A minibinder for a fungal CENP-V/GFA domain protein

Picture a tryptophan in a loop near the end of a protein chain, just past a run of prolines and glycines. It is the landmark of the site on our target, a CENP-V/GFA domain-containing protein from leotiomyceta.

Here is the target: MEGRCQCGLIRFTTPTPKPKAIYVCHCTECRHQSSSTHGMTAVFPWFKLEPPYPGAIGVYSRPNPHGRTDGYFCTKCGSRLIHCPVSHTGEPAKLLSVKSGCLDGMTKEMLRSAVHIWTKSAVVDIPDGVEQYEEEPPGGDWSFDEE

And here is our starting binder, 71 residues long: GFDEALDEFLEMGEDIDAKKAAELLKEMQEEQPSINFDNFIEEYEELAEEGDQEGEQKVYRRVIAPLFHPV

Computed backbone of the complex, before any changes:
């Protein structure tokens, strides 16, 4: 899929034509990060962004129990483009997430298959029939030092 | 080890092998005992008996969700 920031300075092509998953996160942090009612991401195999010059891409990092998440944004227009999980040893995950609004090829069919998470914090109605969870999806715990 | 099992699991695409998926989750949990994948493992073991590819992909999306939060 083709993607770009708002101003077009940063452009990229995803390594696969379809994402492995799409998430719509309604948590407060995703609302603040996206300046929107929710954050929406599409998961792809890891790939490197290629800036046209040094400093065209900025990074905002957030710690988490698994290590950190690096958020890449265009320094010219501010568009957040990619969130990359990084382990506590500094190894990037084999997958990353692209902010779905940056992709030209998103379809209504893809969005109907999206997983809605943190719906307890939602400020918009959740469409009927979509897979949804009040917090993170149940069934597992990834934290080594959770609590 | 854990990193190899995680990499194999993440690289599964549209053709999920539910039996292999359960084995990889068990290996990850054995290597890192603070992880709890018991429910996902049970779901994949049941899906391996049924051959439900759509169900297998839904479990996959639930497993990987915490890696991509916060988004």
């Amino acid at each position: 899929m083709e993607g770009r920031c708002q101003c077009g300075l940063i452009r990229f092509t995803t390594p696969t034509p379809k994402p492995k998953a799409i998430y719509v996160c309604h948590c407060t942090e995703c609302r603040h990060q996206s300046s929107s009612t929710h954050g929406m991401t599409a998961v792809f195999p890891w790939f490197k962004l290629e800036p046209p010059y040094p400093g065209a891409i900025g990074v905002y990092s957030r710690p988490n129990p698994h290590g950190r998440t690096d958020g890449y944004f265009c320094t010219k227009c501010g568009s957040r483009l990619i969130h990359c999980p990084v382990s506590h040893t500094g190894e990037p995950a084999k997958l990353l997430s692209v902010k779905s609004g940056c992709l030209d090829g998103m379809t209504k069919e893809m969005l109907r298959s999206a997983v809605h998470i943190w719906t307890k914090s939602a400020v918009v109605d959740i469409p009927d029939g979509v897979e949804q969870y009040e917090e993170e999806p149940p069934g597992g715990d990834w934290s080594f030092d959770e609590e | 080890g854990f990193d190899e099992a995680l990499d194999e699991f993440l690289e599964m695409g549209e053709d999920i092998d539910a039996k292999k998926a359960a084995e990889l989750l068990k290996e990850m949990q054995e290597e890192q005992p603070s992880i709890n994948f018991d429910n996902f493992i049970e779901e994949y073991e049941e899906l391996a008996e049924e051959g439900d590819q759509e169900g297998e992909q839904k479990v996959y999306r639930r497993v990987i969700a915490p890696l991509f939060h916060p988004v």

The structures and binding effects are all computed rather than measured, so they may be mistaken.

At the outset, binder residues Leu6, Ile35, Phe37, Pro66 and Leu67 surround that tryptophan, Trp142, while the binder's fourth helix runs past target residues Tyr23, Leu95 and Pro137. Each trial makes one substitution in the best binder so far, which we call the incumbent.

Once Phe37 to Tyr is introduced, the binder is predicted to be neither tighter nor weaker. This loop residue trades the target's Trp142 for Gly139, apparently an even exchange, and the starting design remains the incumbent.

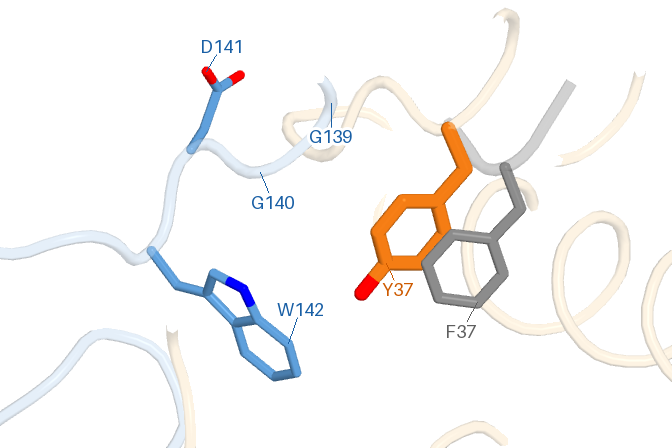
Phe37 to Tyr, with the old side chain gray, the new one orange, and target residues Gly139 through Trp142 blue. Each close-up shows one of several predicted models, with close polar atoms joined by dashes; the text goes by what most predictions agree on, which may be fewer bonds.

Met12 to Gln may render the binder less potent than the incumbent, the prediction says. This first-helix methionine has no steady target contact, and the variant cannot be placed reliably, so the cause stays open.

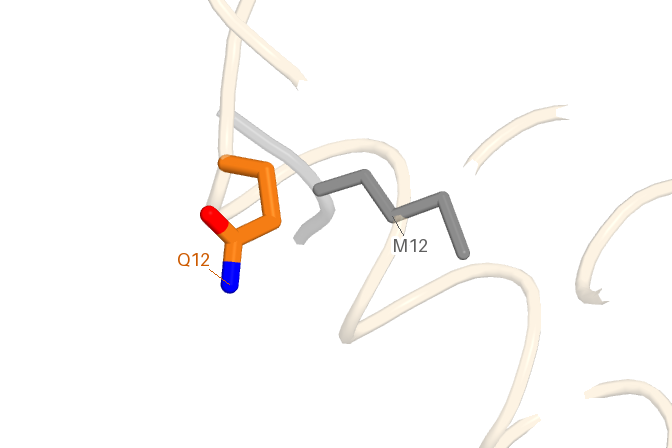
Met12 to Gln, with no target residue near enough to draw.

Next comes Leu6 to Lys, and the result is predicted to bind about as tightly as the incumbent. This first-helix position lets go of the target's Trp142, though new contacts near the binder's tail may compensate. We keep leucine.

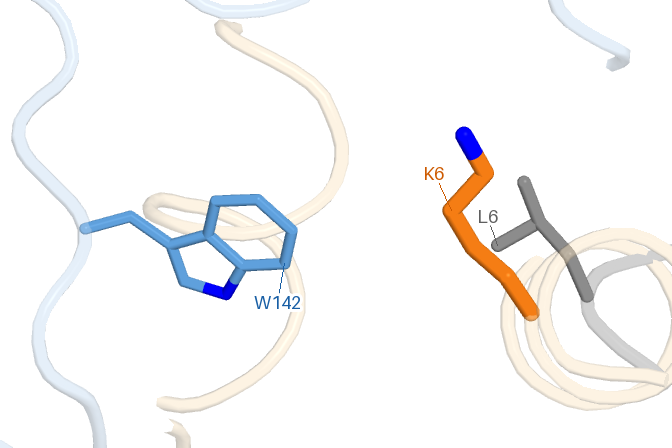
Leu6 to Lys, beside target Trp142.

Once Ala65 to Phe is introduced, the modelled binder becomes tighter. In the fourth helix, alanine touches the target's Tyr23 and Pro137; phenylalanine keeps both and reaches Ile117 and Glu136 too. The ring probably fills space that a methyl group leaves empty. This is our new incumbent.

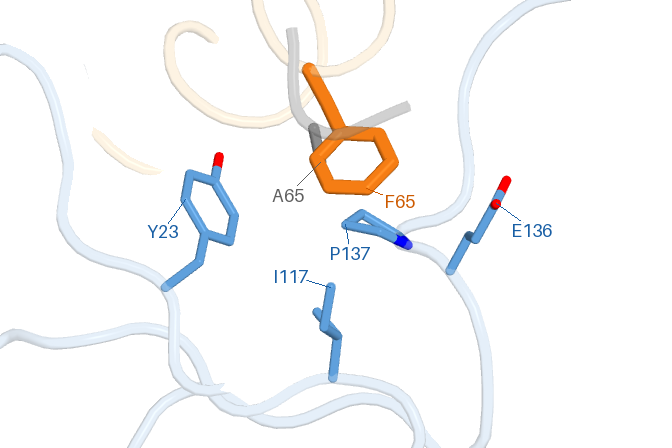
Ala65 to Phe, among target Tyr23, Ile117, Glu136 and Pro137.

Tyr60 to Trp is expected to make the binder more potent than the incumbent. Tyrosine, also in the fourth helix, only grazes the target's Lys20, whereas tryptophan rests against it, plausibly offering the lysine's long carbon chain a broader face. The binder's Val71 also gains a backbone hydrogen bond to target His83. We carry Trp60 forward with Phe65.

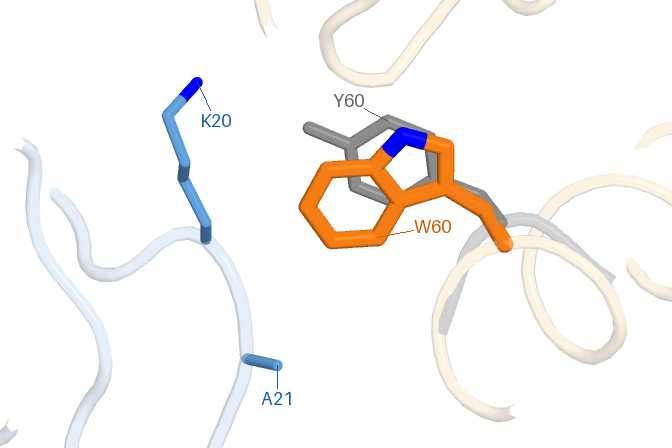
Tyr60 to Trp, beside target Lys20 and Ala21.

It is Pro70 to Gly that we weigh now, and predicted binding is about level with the incumbent's. In the binder's tail, proline lies against target Tyr23 and Val43, with backbone hydrogen bonds to Thr41 and Ser97. Glycine bonds to target Lys99 instead, and the pose shifts. The first helix loses contacts with target Lys94 and Lys20 but finds His66 and Phe144, perhaps balancing the loss. Proline stays.

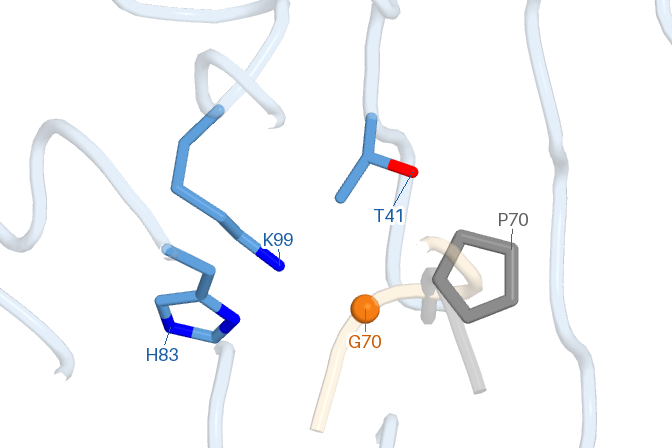
Pro70 to Gly, with the old binder laid onto the new pose, near target Thr41, His83 and Lys99.

With Phe68 to Leu in place, the binder becomes weaker in the prediction. From the fourth helix, the ring covers the target's Ala93, Lys94 and Leu95. Leucine retains only Leu95 of these and adds Pro85, suggesting that a smaller, branched side chain fits this surface less well.

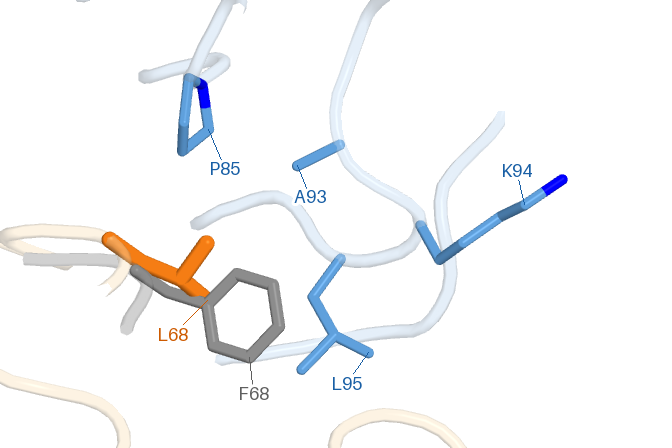
Phe68 to Leu, near target Pro85, Ala93, Lys94 and Leu95.

Leu67 to Glu is predicted to leave the binder far less potent than the incumbent. Leucine sits against the target's Trp142; glutamate leaves it for Ala93, Leu95, Phe144 and a hydrogen bond to the Lys94 backbone. Those extra contacts probably cannot repay the cost of putting a charge among nonpolar groups.

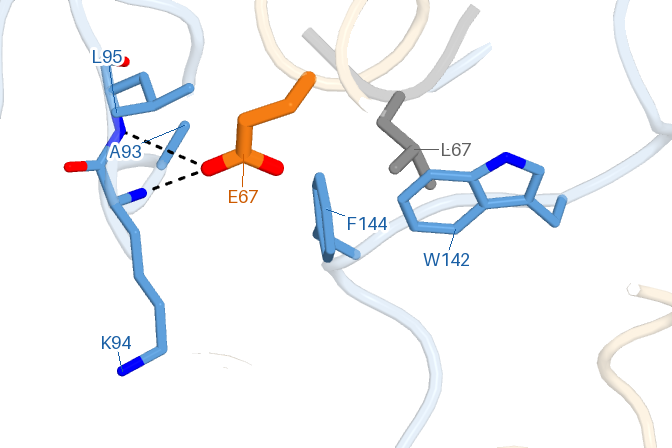
Leu67 to Glu, among target Ala93, Lys94, Leu95, Trp142 and Phe144.

We turn to Phe68 to Met, which gives a looser computed binder than the incumbent. Methionine touches target Val43, Pro85, Leu95 and Leu96 but gives up Ala93 and Lys94. Since leucine also falls short, the ring's shape seems to matter beyond its hydrophobicity.

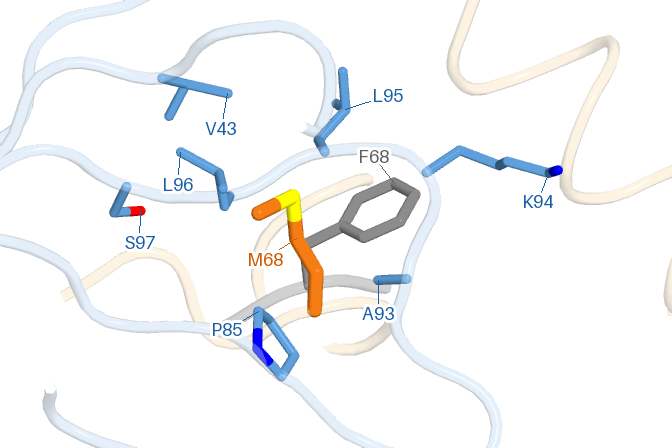
Phe68 to Met, near target Val43, Pro85 and Ala93 through Ser97.

Once Asp3 to Met is introduced, predicted binding becomes far weaker. Early in the first helix, aspartate just brushes the target's Lys94, and methionine finds no steady partner. The salt bridge from binder Asp7 to that lysine disappears, but it also disappears with Pro70 to Gly at no net cost, so the contacts do not explain so large a drop.

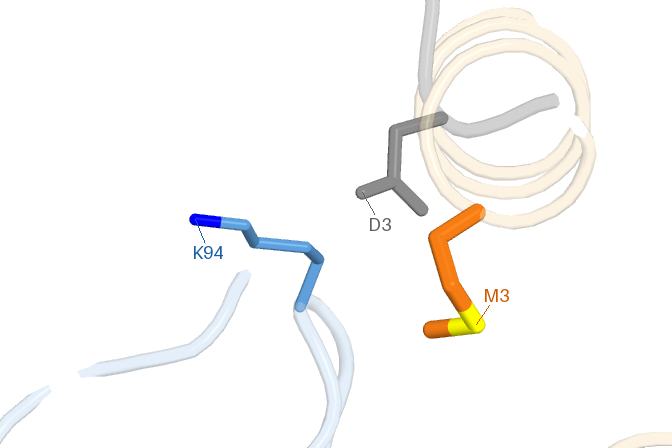
Asp3 to Met, beside target Lys94.

Phe65 to Arg may, by prediction, render the binder less potent than the incumbent. Arginine still touches target Tyr23, Ile117 and Pro137, and forms a salt bridge with Glu136. Yet the pose shifts and the first helix loses contacts. This largely nonpolar patch seems better served by a ring than by a charge.

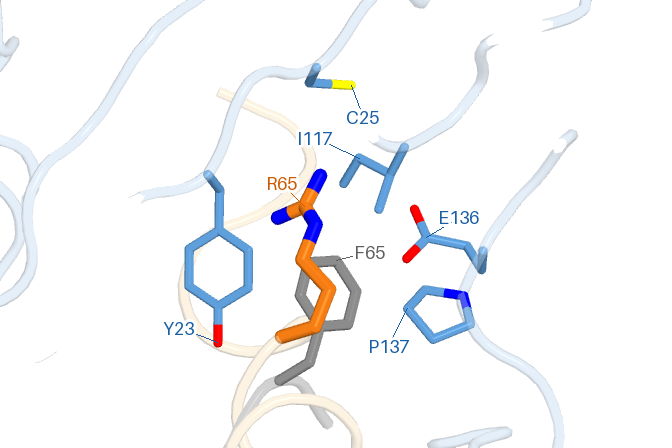
Phe65 to Arg, with the old binder laid onto the new pose, near target Tyr23, Ile117, Glu136 and Pro137.

It is Glu11 to Asp that comes next, and the binder is expected to hold about as tightly as the incumbent. Neither acid makes steady target contact from this first-helix position, which fits the result. Glutamate stays.

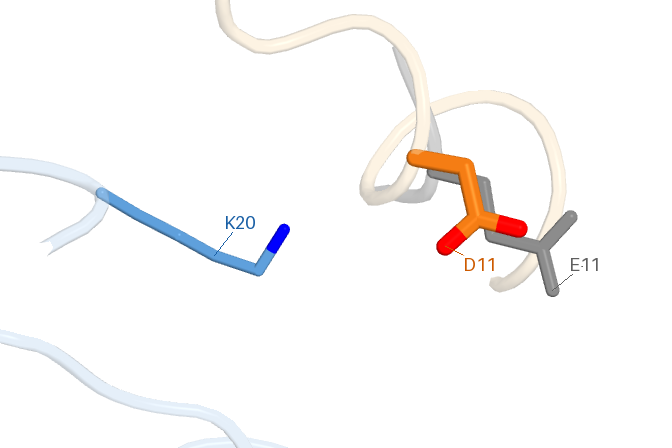
Glu11 to Asp, near target Lys20.

Once Arg62 to Leu enters the fourth helix, the modelled binder becomes weaker. Arginine lies along target Tyr133, Pro137 and Pro138 and hydrogen-bonds to the Pro138 backbone. Leucine keeps the prolines but loses the tyrosine and the hydrogen bond, a likely source of the penalty.

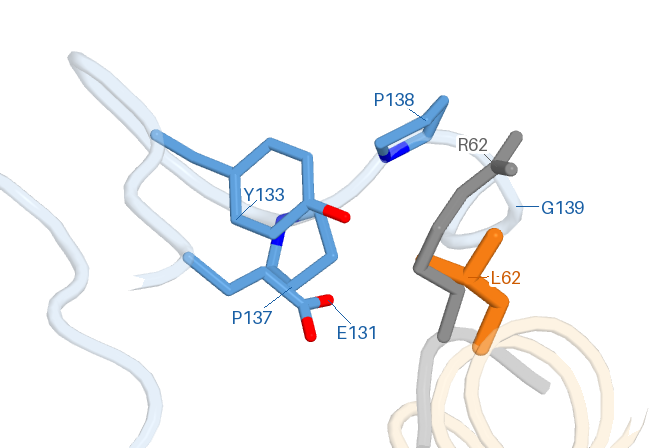
Arg62 to Leu, near target Tyr133, Pro137 and Pro138.

Leu10 to Gln is computed to make the binder far less potent than the incumbent. This first-helix leucine presses against target Lys94 and Leu95 and makes a backbone hydrogen bond to Lys20. Glutamine retains only Leu95, and its polar amide is presumably a poor match there.

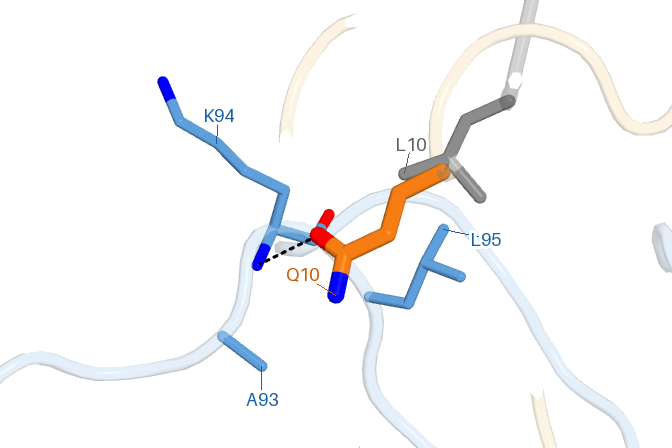
Leu10 to Gln, beside target Ala93, Lys94 and Leu95.

Now consider Arg62 to Asn, which yields a far looser predicted binder than the incumbent. Asparagine is probably too short to reproduce arginine's contacts with target Tyr133, Pro137 and Pro138, but no trustworthy pose emerges to check that idea.

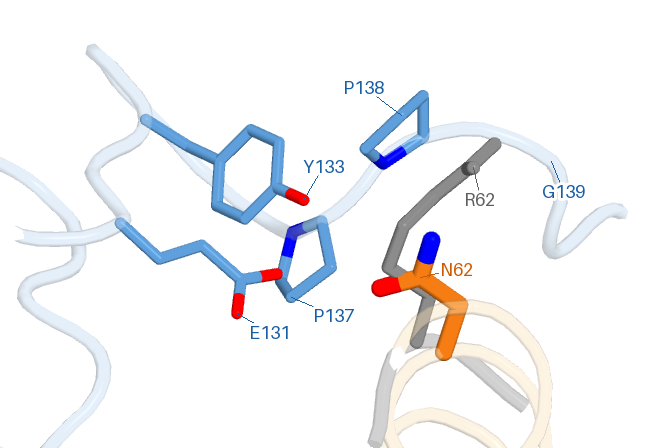
Arg62 to Asn, near target Tyr133, Pro137 and Pro138.

Once Pro66 to Phe is introduced, the binder is predicted to become far tighter. Proline touches only the target's Trp142, while phenylalanine spans Gly140, Asp141 and Trp142. Binder Asn39 also gains a hydrogen bond to the target's Gly139 backbone, and binder Phe40 meets target Pro138. The ring plausibly helps seat this loop, and removing proline may also steady the fourth helix. We keep the substitution.

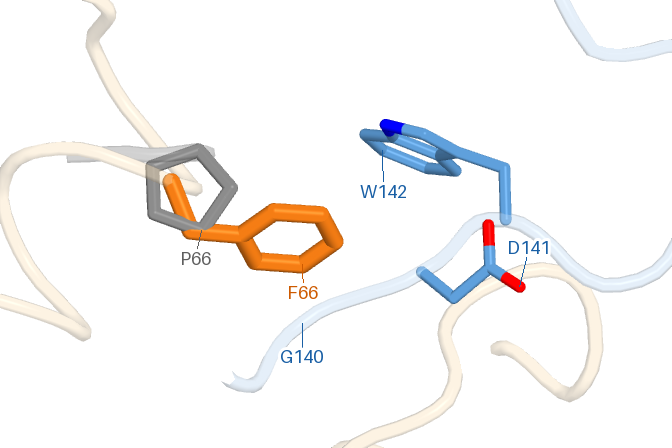
Pro66 to Phe, beside target Gly140, Asp141 and Trp142.

The best design overall therefore combines Tyr60 to Trp, Ala65 to Phe and Pro66 to Phe, and is predicted to bind far better than the start, with a confidently modelled interface.

Here is its sequence: GFDEALDEFLEMGEDIDAKKAAELLKEMQEEQPSINFDNFIEEYEELAEEGDQEGEQKVWRRVIFFLFHPV

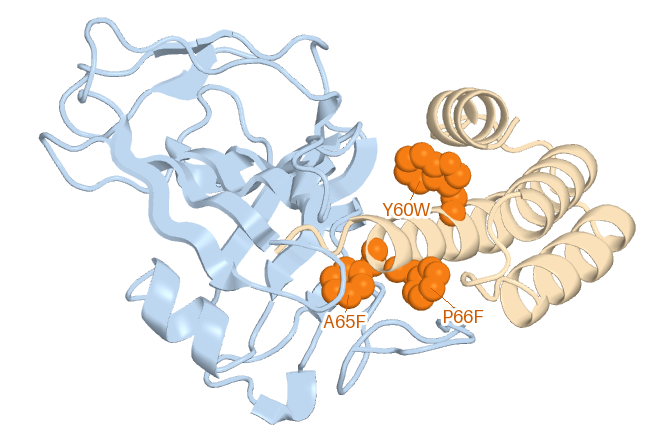
The whole final complex, with the target pale blue, the binder pale orange, and the substituted Trp60, Phe65 and Phe66 as orange spheres.

So what does this target want? The predictions favor aromatic side chains along the binder's fourth helix: Trp60 against target Lys20, Phe65 on the patch formed by Tyr23, Ile117 and Pro137, Phe66 along the Trp142 loop, and Phe68 over Ala93 and Leu95. They also favor a long hydrogen-bond donor, arginine, at binder position 62, and nonpolar leucines at 10 and 67. The binder's Asp3 and Met12 are worth keeping, though the reasons are unclear, while positions 6, 11, 37 and 70 each tolerate the one substitution tried.

The predictions argue against trading the ring at binder position 68 for an aliphatic chain, shortening the side chain at 62, or putting polar or charged groups at 10, 65 and 67, even when that offers a new hydrogen bond or salt bridge.